The target was phosphoribosylpyrophosphate synthetase from Pontibacter: MTHFQNLTEAVSTMRARGFVNTFTIQHQRVYCSEQSCELSPNQLTLLERHTVPSSTSQSGQQEVYGFRTDNNLLGIMTDIYAEYDADEFHSVFRQCRQTE

The starting design was an 87-residue minibinder: MSFERAVDAAFDQFLLYIDLDAEQAARFLVNMIAHFAKRLGEDFDYDIVISQFKERYSELLENFDEDYLEQFADAVEKLIEEKERQQ

The binder's first helix ran past the target's Ser54–Gln58 loop and across Ile80, Thr78, Val11 and Thr22. Its second helix met target Tyr84 and Asp85. The structures and binding effects described here, however plausible, were computed and never measured. Each trial mutated the best binder so far, called the parent.

In trial 1, the Arg5→Glu, His35→Lys, Arg39→Lys variant underperformed the parent in predicted binding. Binder Arg5 had hydrogen-bonded to the backbone of target Ser57, and binder Arg39 had paired with target Asp85. The variant could not be placed reliably, leaving the cause open.

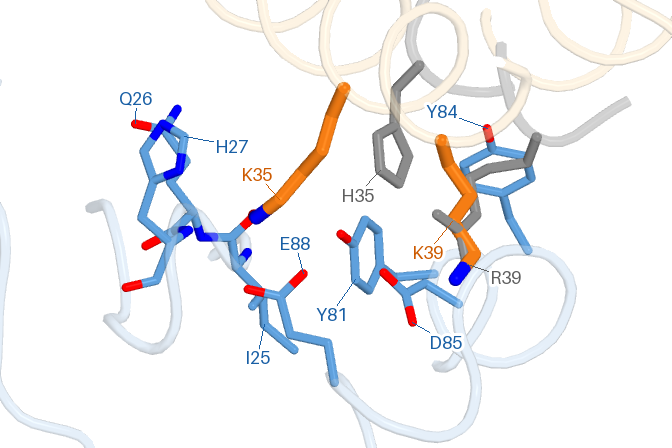
His35→Lys and Arg39→Lys near target Tyr84, Asp85 and Glu88, with old side chains gray, new ones orange and target residues blue. Dashes in these pictures mark polar contacts in a single prediction; some don't hold up in repeat predictions, and the text doesn't count them.

Trial 2 set Arg5→Leu, Met32→Ile and Phe36→Ile against the target and gave a loss in computed affinity. No dependable pose emerged. Binder Phe36 had rested on target Ile80 and Tyr84, a surface isoleucine might cover less well, but its effect was not isolated.

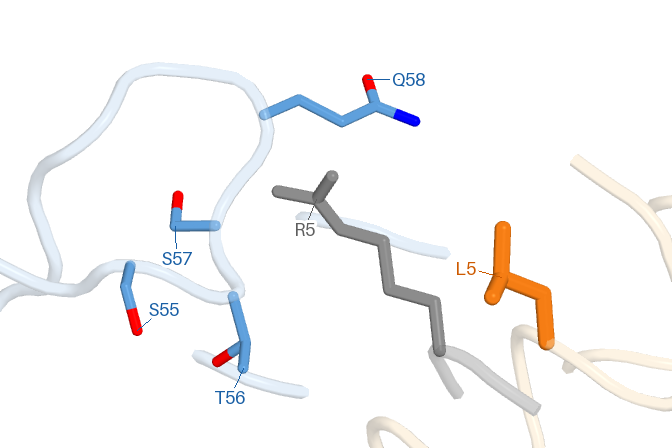
Arg5→Leu beside target Thr56, Ser57 and Gln58.

In trial 3, the predicted consequence of Arg5→Glu and Tyr17→Leu was weakened binding. The new geometry was uncertain. Glutamate could not donate arginine's hydrogen bond, and leucine lacked the ring that had touched target Thr22 and Ser33, so either might have contributed.

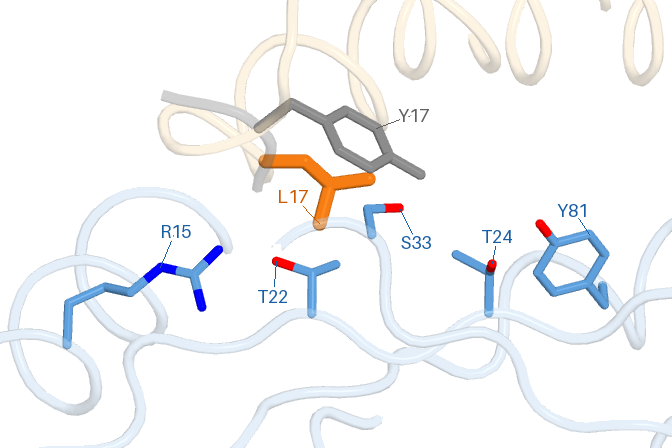
Tyr17→Leu near target Thr22, Thr24 and Ser33.

The Asp8→Ser, Tyr17→Leu and Leu20→Glu mutations of trial 4 hurt modelled binding and left no clear pose. Binder Asp8 had touched target Thr56, and binder Leu20 had lain against target Glu34, which could plausibly repel an incoming glutamate.

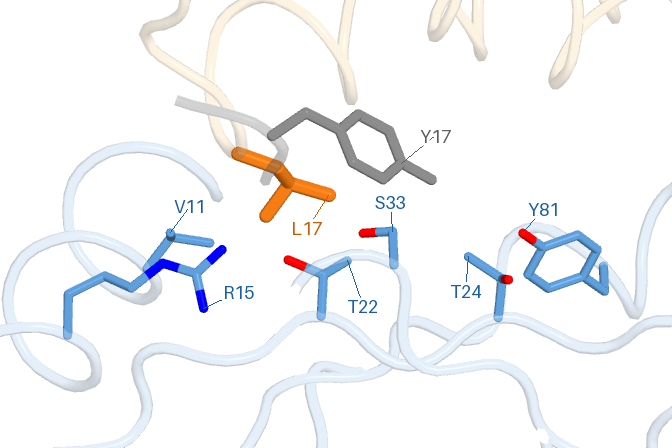
Tyr17→Leu with target Arg15, Thr22 and Ser33.

With Asp12→Glu, Leu15→Val and Asn63→Thr in trial 5, predicted binding appeared enhanced. Binder Asp12 had hydrogen-bonded only to target Thr56, whereas glutamate, one methylene longer, also reached Ser54 and the Ser55 backbone in that loop. Binder Leu15 had touched target Thr8, while the compact valine nestled among target Leu7, Thr8 and Val11. Binder position 63 made no lasting contact, so the first two mutations were the likelier contributors. All three were carried forward.

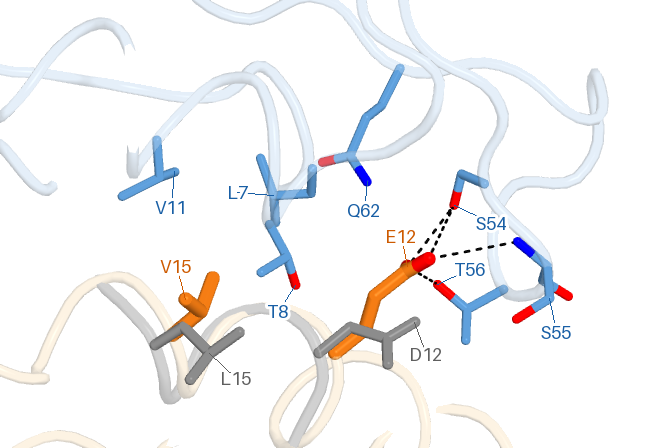
Asp12→Glu and Leu15→Val with target Leu7, Thr8, Val11 and Ser54–Thr56.

In trial 6, the Glu12→Leu, Leu40→Tyr variant fell far short of the parent in predicted binding. Its placement was unresolved, but leucine could not reproduce glutamate's hydrogen bonds to the target loop. The bulkier tyrosine may also have fitted poorly against target Tyr84.

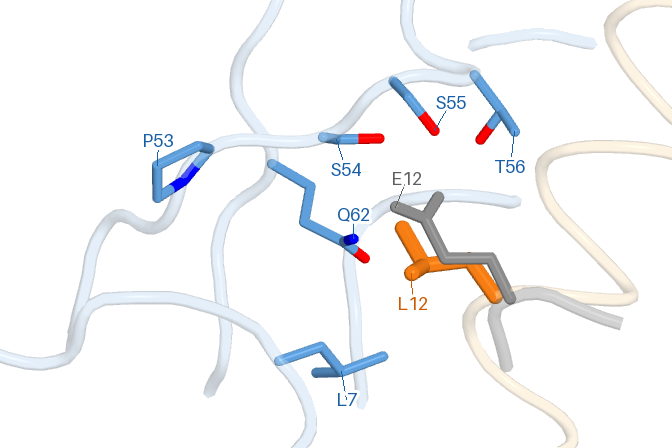
Glu12→Leu near target Ser54, Ser55 and Thr56, with the variant laid onto the parent's pose.

Trial 7 tested Tyr17→Phe and Arg56→Asn and gave essentially no change in computed affinity. Binder Tyr17 had no stable contact in this parent, and phenylalanine met target Thr22, Thr24 and Ser33. Binder Asp8 and Ala9, however, lost their packing against target Thr56, perhaps offsetting that gain. The parent was retained.

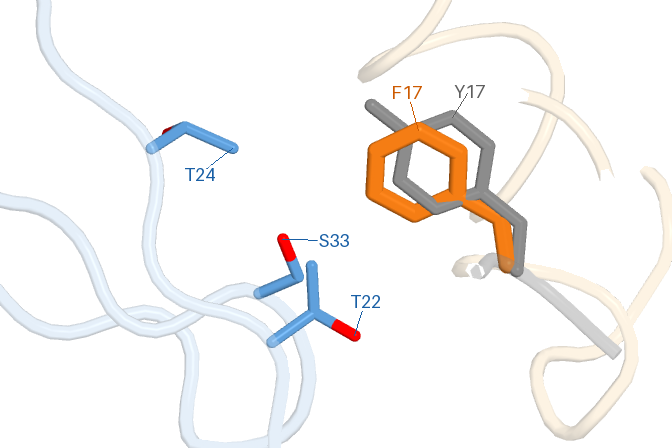
Tyr17→Phe with target Thr22, Thr24 and Ser33.

In trial 8, the predicted consequence of Gln13→Asn and Arg39→Lys was strengthened binding. The shorter amide kept the hydrogen bonds to target Gln62 and Thr78, and lysine kept the salt bridge to target Asp85. New hydrogen bonds joined binder Arg5 to the target's Thr56 backbone and binder Arg56 to target Ser55, suggesting that the binder sat better against the loop. Both mutations were kept.

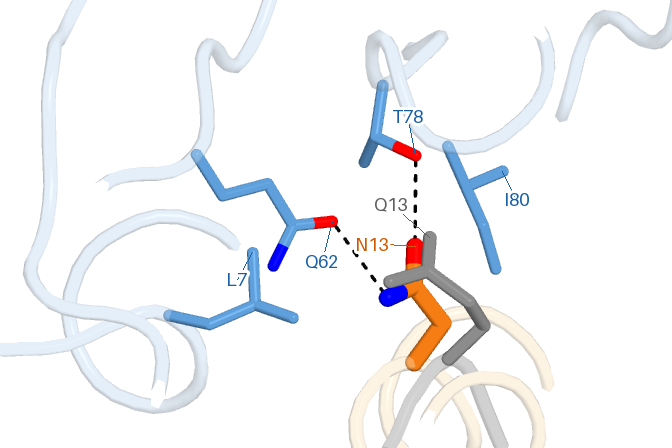
Gln13→Asn with target Gln62, Thr78 and Ile80.

The Met1→Phe and Phe36→Lys mutations of trial 9 hurt modelled binding severely. Binder Met1 had leaned on target Tyr84, but phenylalanine only grazed target Gln58 and Glu83. Binder Lys36 still touched target Tyr84 and bonded to the Glu83 backbone, yet lost target Ile80. A charge probably suited this hydrophobic patch poorly, although the two mutations were not separated.

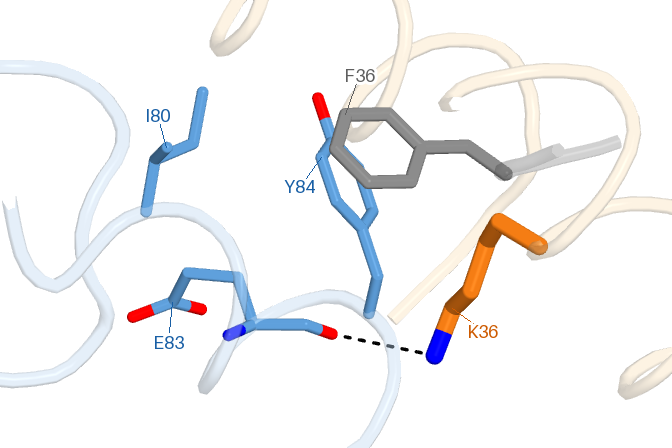
Phe36→Lys with target Ile80, Glu83 and Tyr84.

With the reversions Asn13→Gln, Val15→Leu and Lys39→Arg in trial 10, predicted binding appeared diminished. Glutamine and arginine kept the polar partners at their positions, but leucine gave up target Leu7 and Val11, and binder Glu12 lost part of its hold on the loop. This was consistent with valine being the better fit.

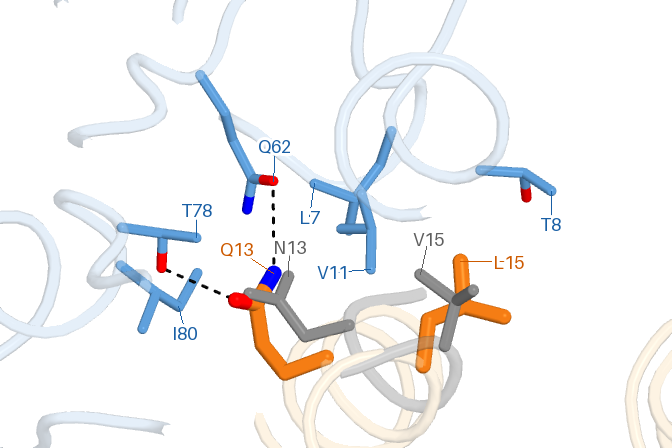
Asn13→Gln and Val15→Leu with target Leu7, Val11, Gln62 and Thr78.

Trial 11 combined Ala9→Val, Glu12→Ser and Val15→Tyr and gave a large loss in computed affinity, with no trustworthy pose. Serine was probably too short to span the target's Ser54–Thr56 stretch, and the two enlarged side chains may have crowded target Ile80 and Val11.

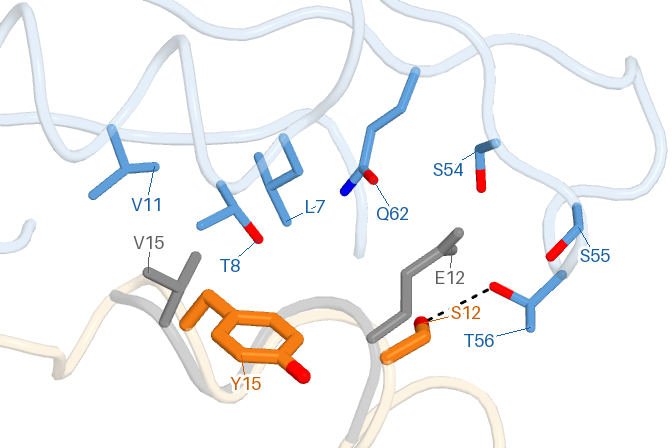
Glu12→Ser and Val15→Tyr near target Thr8, Val11, Ser54 and Thr56.

In trial 12, the predicted consequence of Tyr17→Phe, Leu29→Ile and His35→Lys was stronger binding. None of the replaced residues had held a steady contact. Binder Lys35 now formed salt bridges with target Asp85 and Glu88 and hydrogen-bonded to the target's Ile25 backbone. Binder Phe17 lay on target Thr22 and Thr24, while binder Ile29 found no partner. The lysine, complementing an acidic patch, offered the likeliest explanation, though it was never tested alone. Its failure to help in trial 1 might have reflected the accompanying Arg5→Glu or the different parent. All three mutations were carried forward.

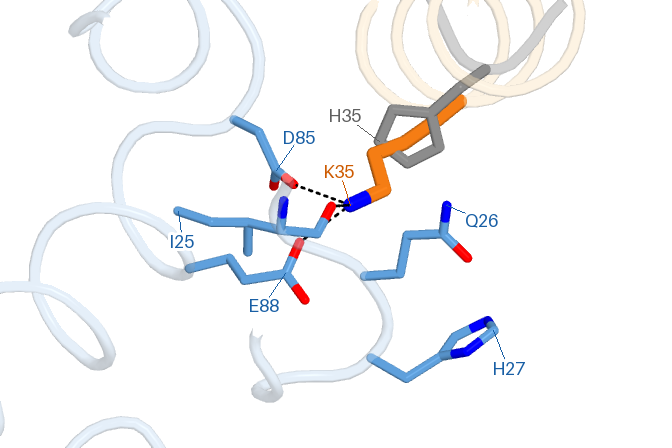
His35→Lys with target Ile25, Asp85 and Glu88.

In trial 13, the Ala9→Leu, Asp19→Ser, Gln86→Asn variant greatly underperformed the parent in predicted binding. Leucine added target Glu83 to alanine's contacts, and serine traded a salt bridge with target Arg15 for a hydrogen bond to target Glu34. Binder Lys35 lost target Ile25 and Asp85, suggesting that the added bulk had shifted the interface.

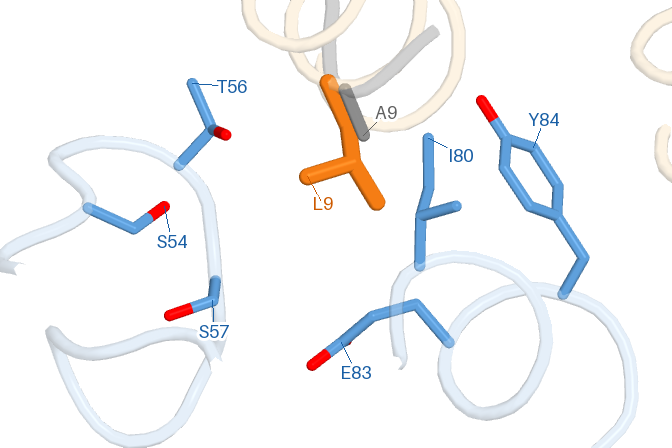
Ala9→Leu with target Thr56, Ile80, Glu83 and Tyr84.

Trial 14 used only Ala9→Leu and Asp19→Ser and gave a loss in computed affinity. The bridge to target Arg15 again vanished, and binder Phe36 left target Ile80. The loss was milder than before, which the contacts did not clearly explain, since binder position 86 had no steady partner.

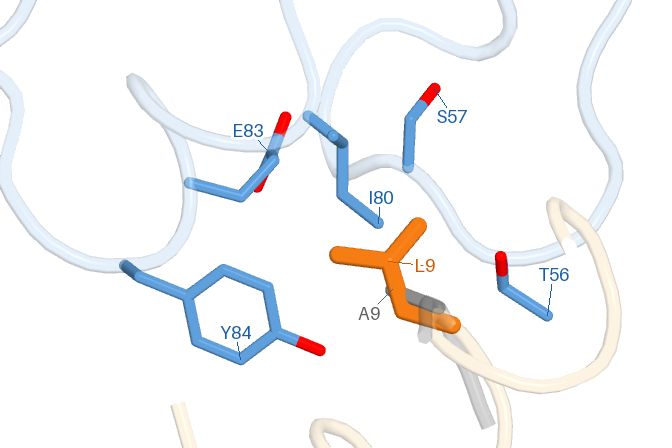
Ala9→Leu among target Thr56, Ile80 and Tyr84.

In trial 15, the predicted consequence of Ala9→Leu, Asp19→Ser and Gln24→Arg was weakened binding. The new arginine merely brushed target Ser33, Glu34 and Ser36. The bridge to target Arg15 was again absent, and binder Glu12 lost some of its contacts with the loop.

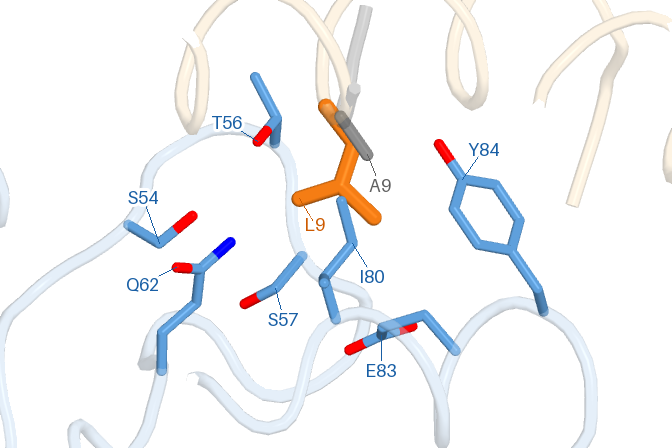
Ala9→Leu near target Thr56, Ser57, Ile80 and Glu83.

The Ala6→Arg, Leu16→Ser and Phe36→Ser mutations of trial 16 hurt modelled binding badly. Arginine stayed against target Tyr84, but binder position 16 lost target Thr22, Ile76 and Thr78, and position 36 lost target Ile80 and Tyr81. Small polar serines probably left too much nonpolar surface uncovered.

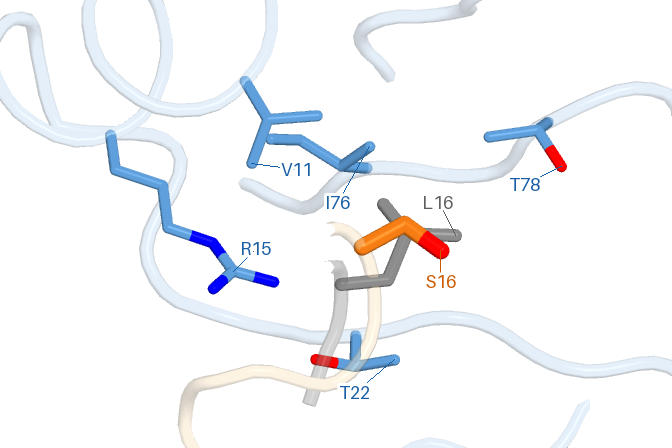
Leu16→Ser with target Arg15, Thr22, Ile76 and Thr78.

The best design, from trial 12, was predicted to bind far better than the start, with moderate confidence in its interface: MSFERAVDAAFENFVLFIDLDAEQAARFIVNMIAKFAKKLGEDFDYDIVISQFKERYSELLETFDEDYLEQFADAVEKLIEEKERQQ

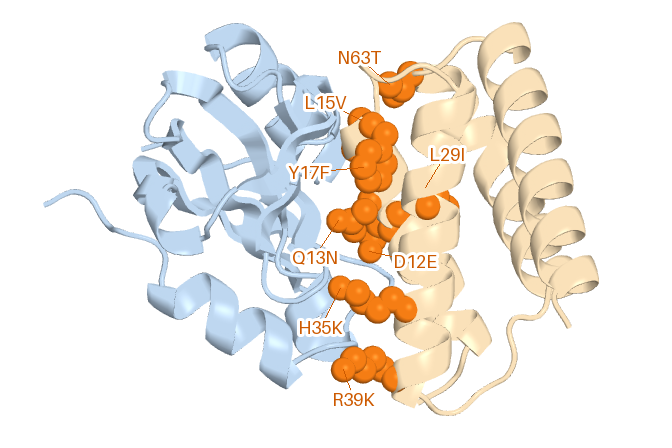
The final complex, with the target pale blue, the binder pale orange and side chains that differ from the start as orange spheres.

Overall, the predictions favored a binder with nonpolar anchors: Phe36 on target Ile80, Tyr81 and Tyr84, Leu16 on target Ile76 and Thr78, and a compact Val15 against target Leu7, Thr8 and Val11. Polar side chains appeared to need a suitable reach, with binder Glu12 spanning target Ser54–Thr56 and binder Asn13 meeting target Gln62 and Thr78. Complementary charges completed the interface, with binder Lys35 and Lys39 facing the target's Asp85 and Glu88 patch and binder Asp19 facing target Arg15.

The predictions disfavored variants that enlarged binder position 9 or 15, replaced Arg5 or Asp19, put leucine or serine at 12 or leucine at 17, or made 16 or 36 polar. Because the mutations came in groups, each single-position preference remained an inference.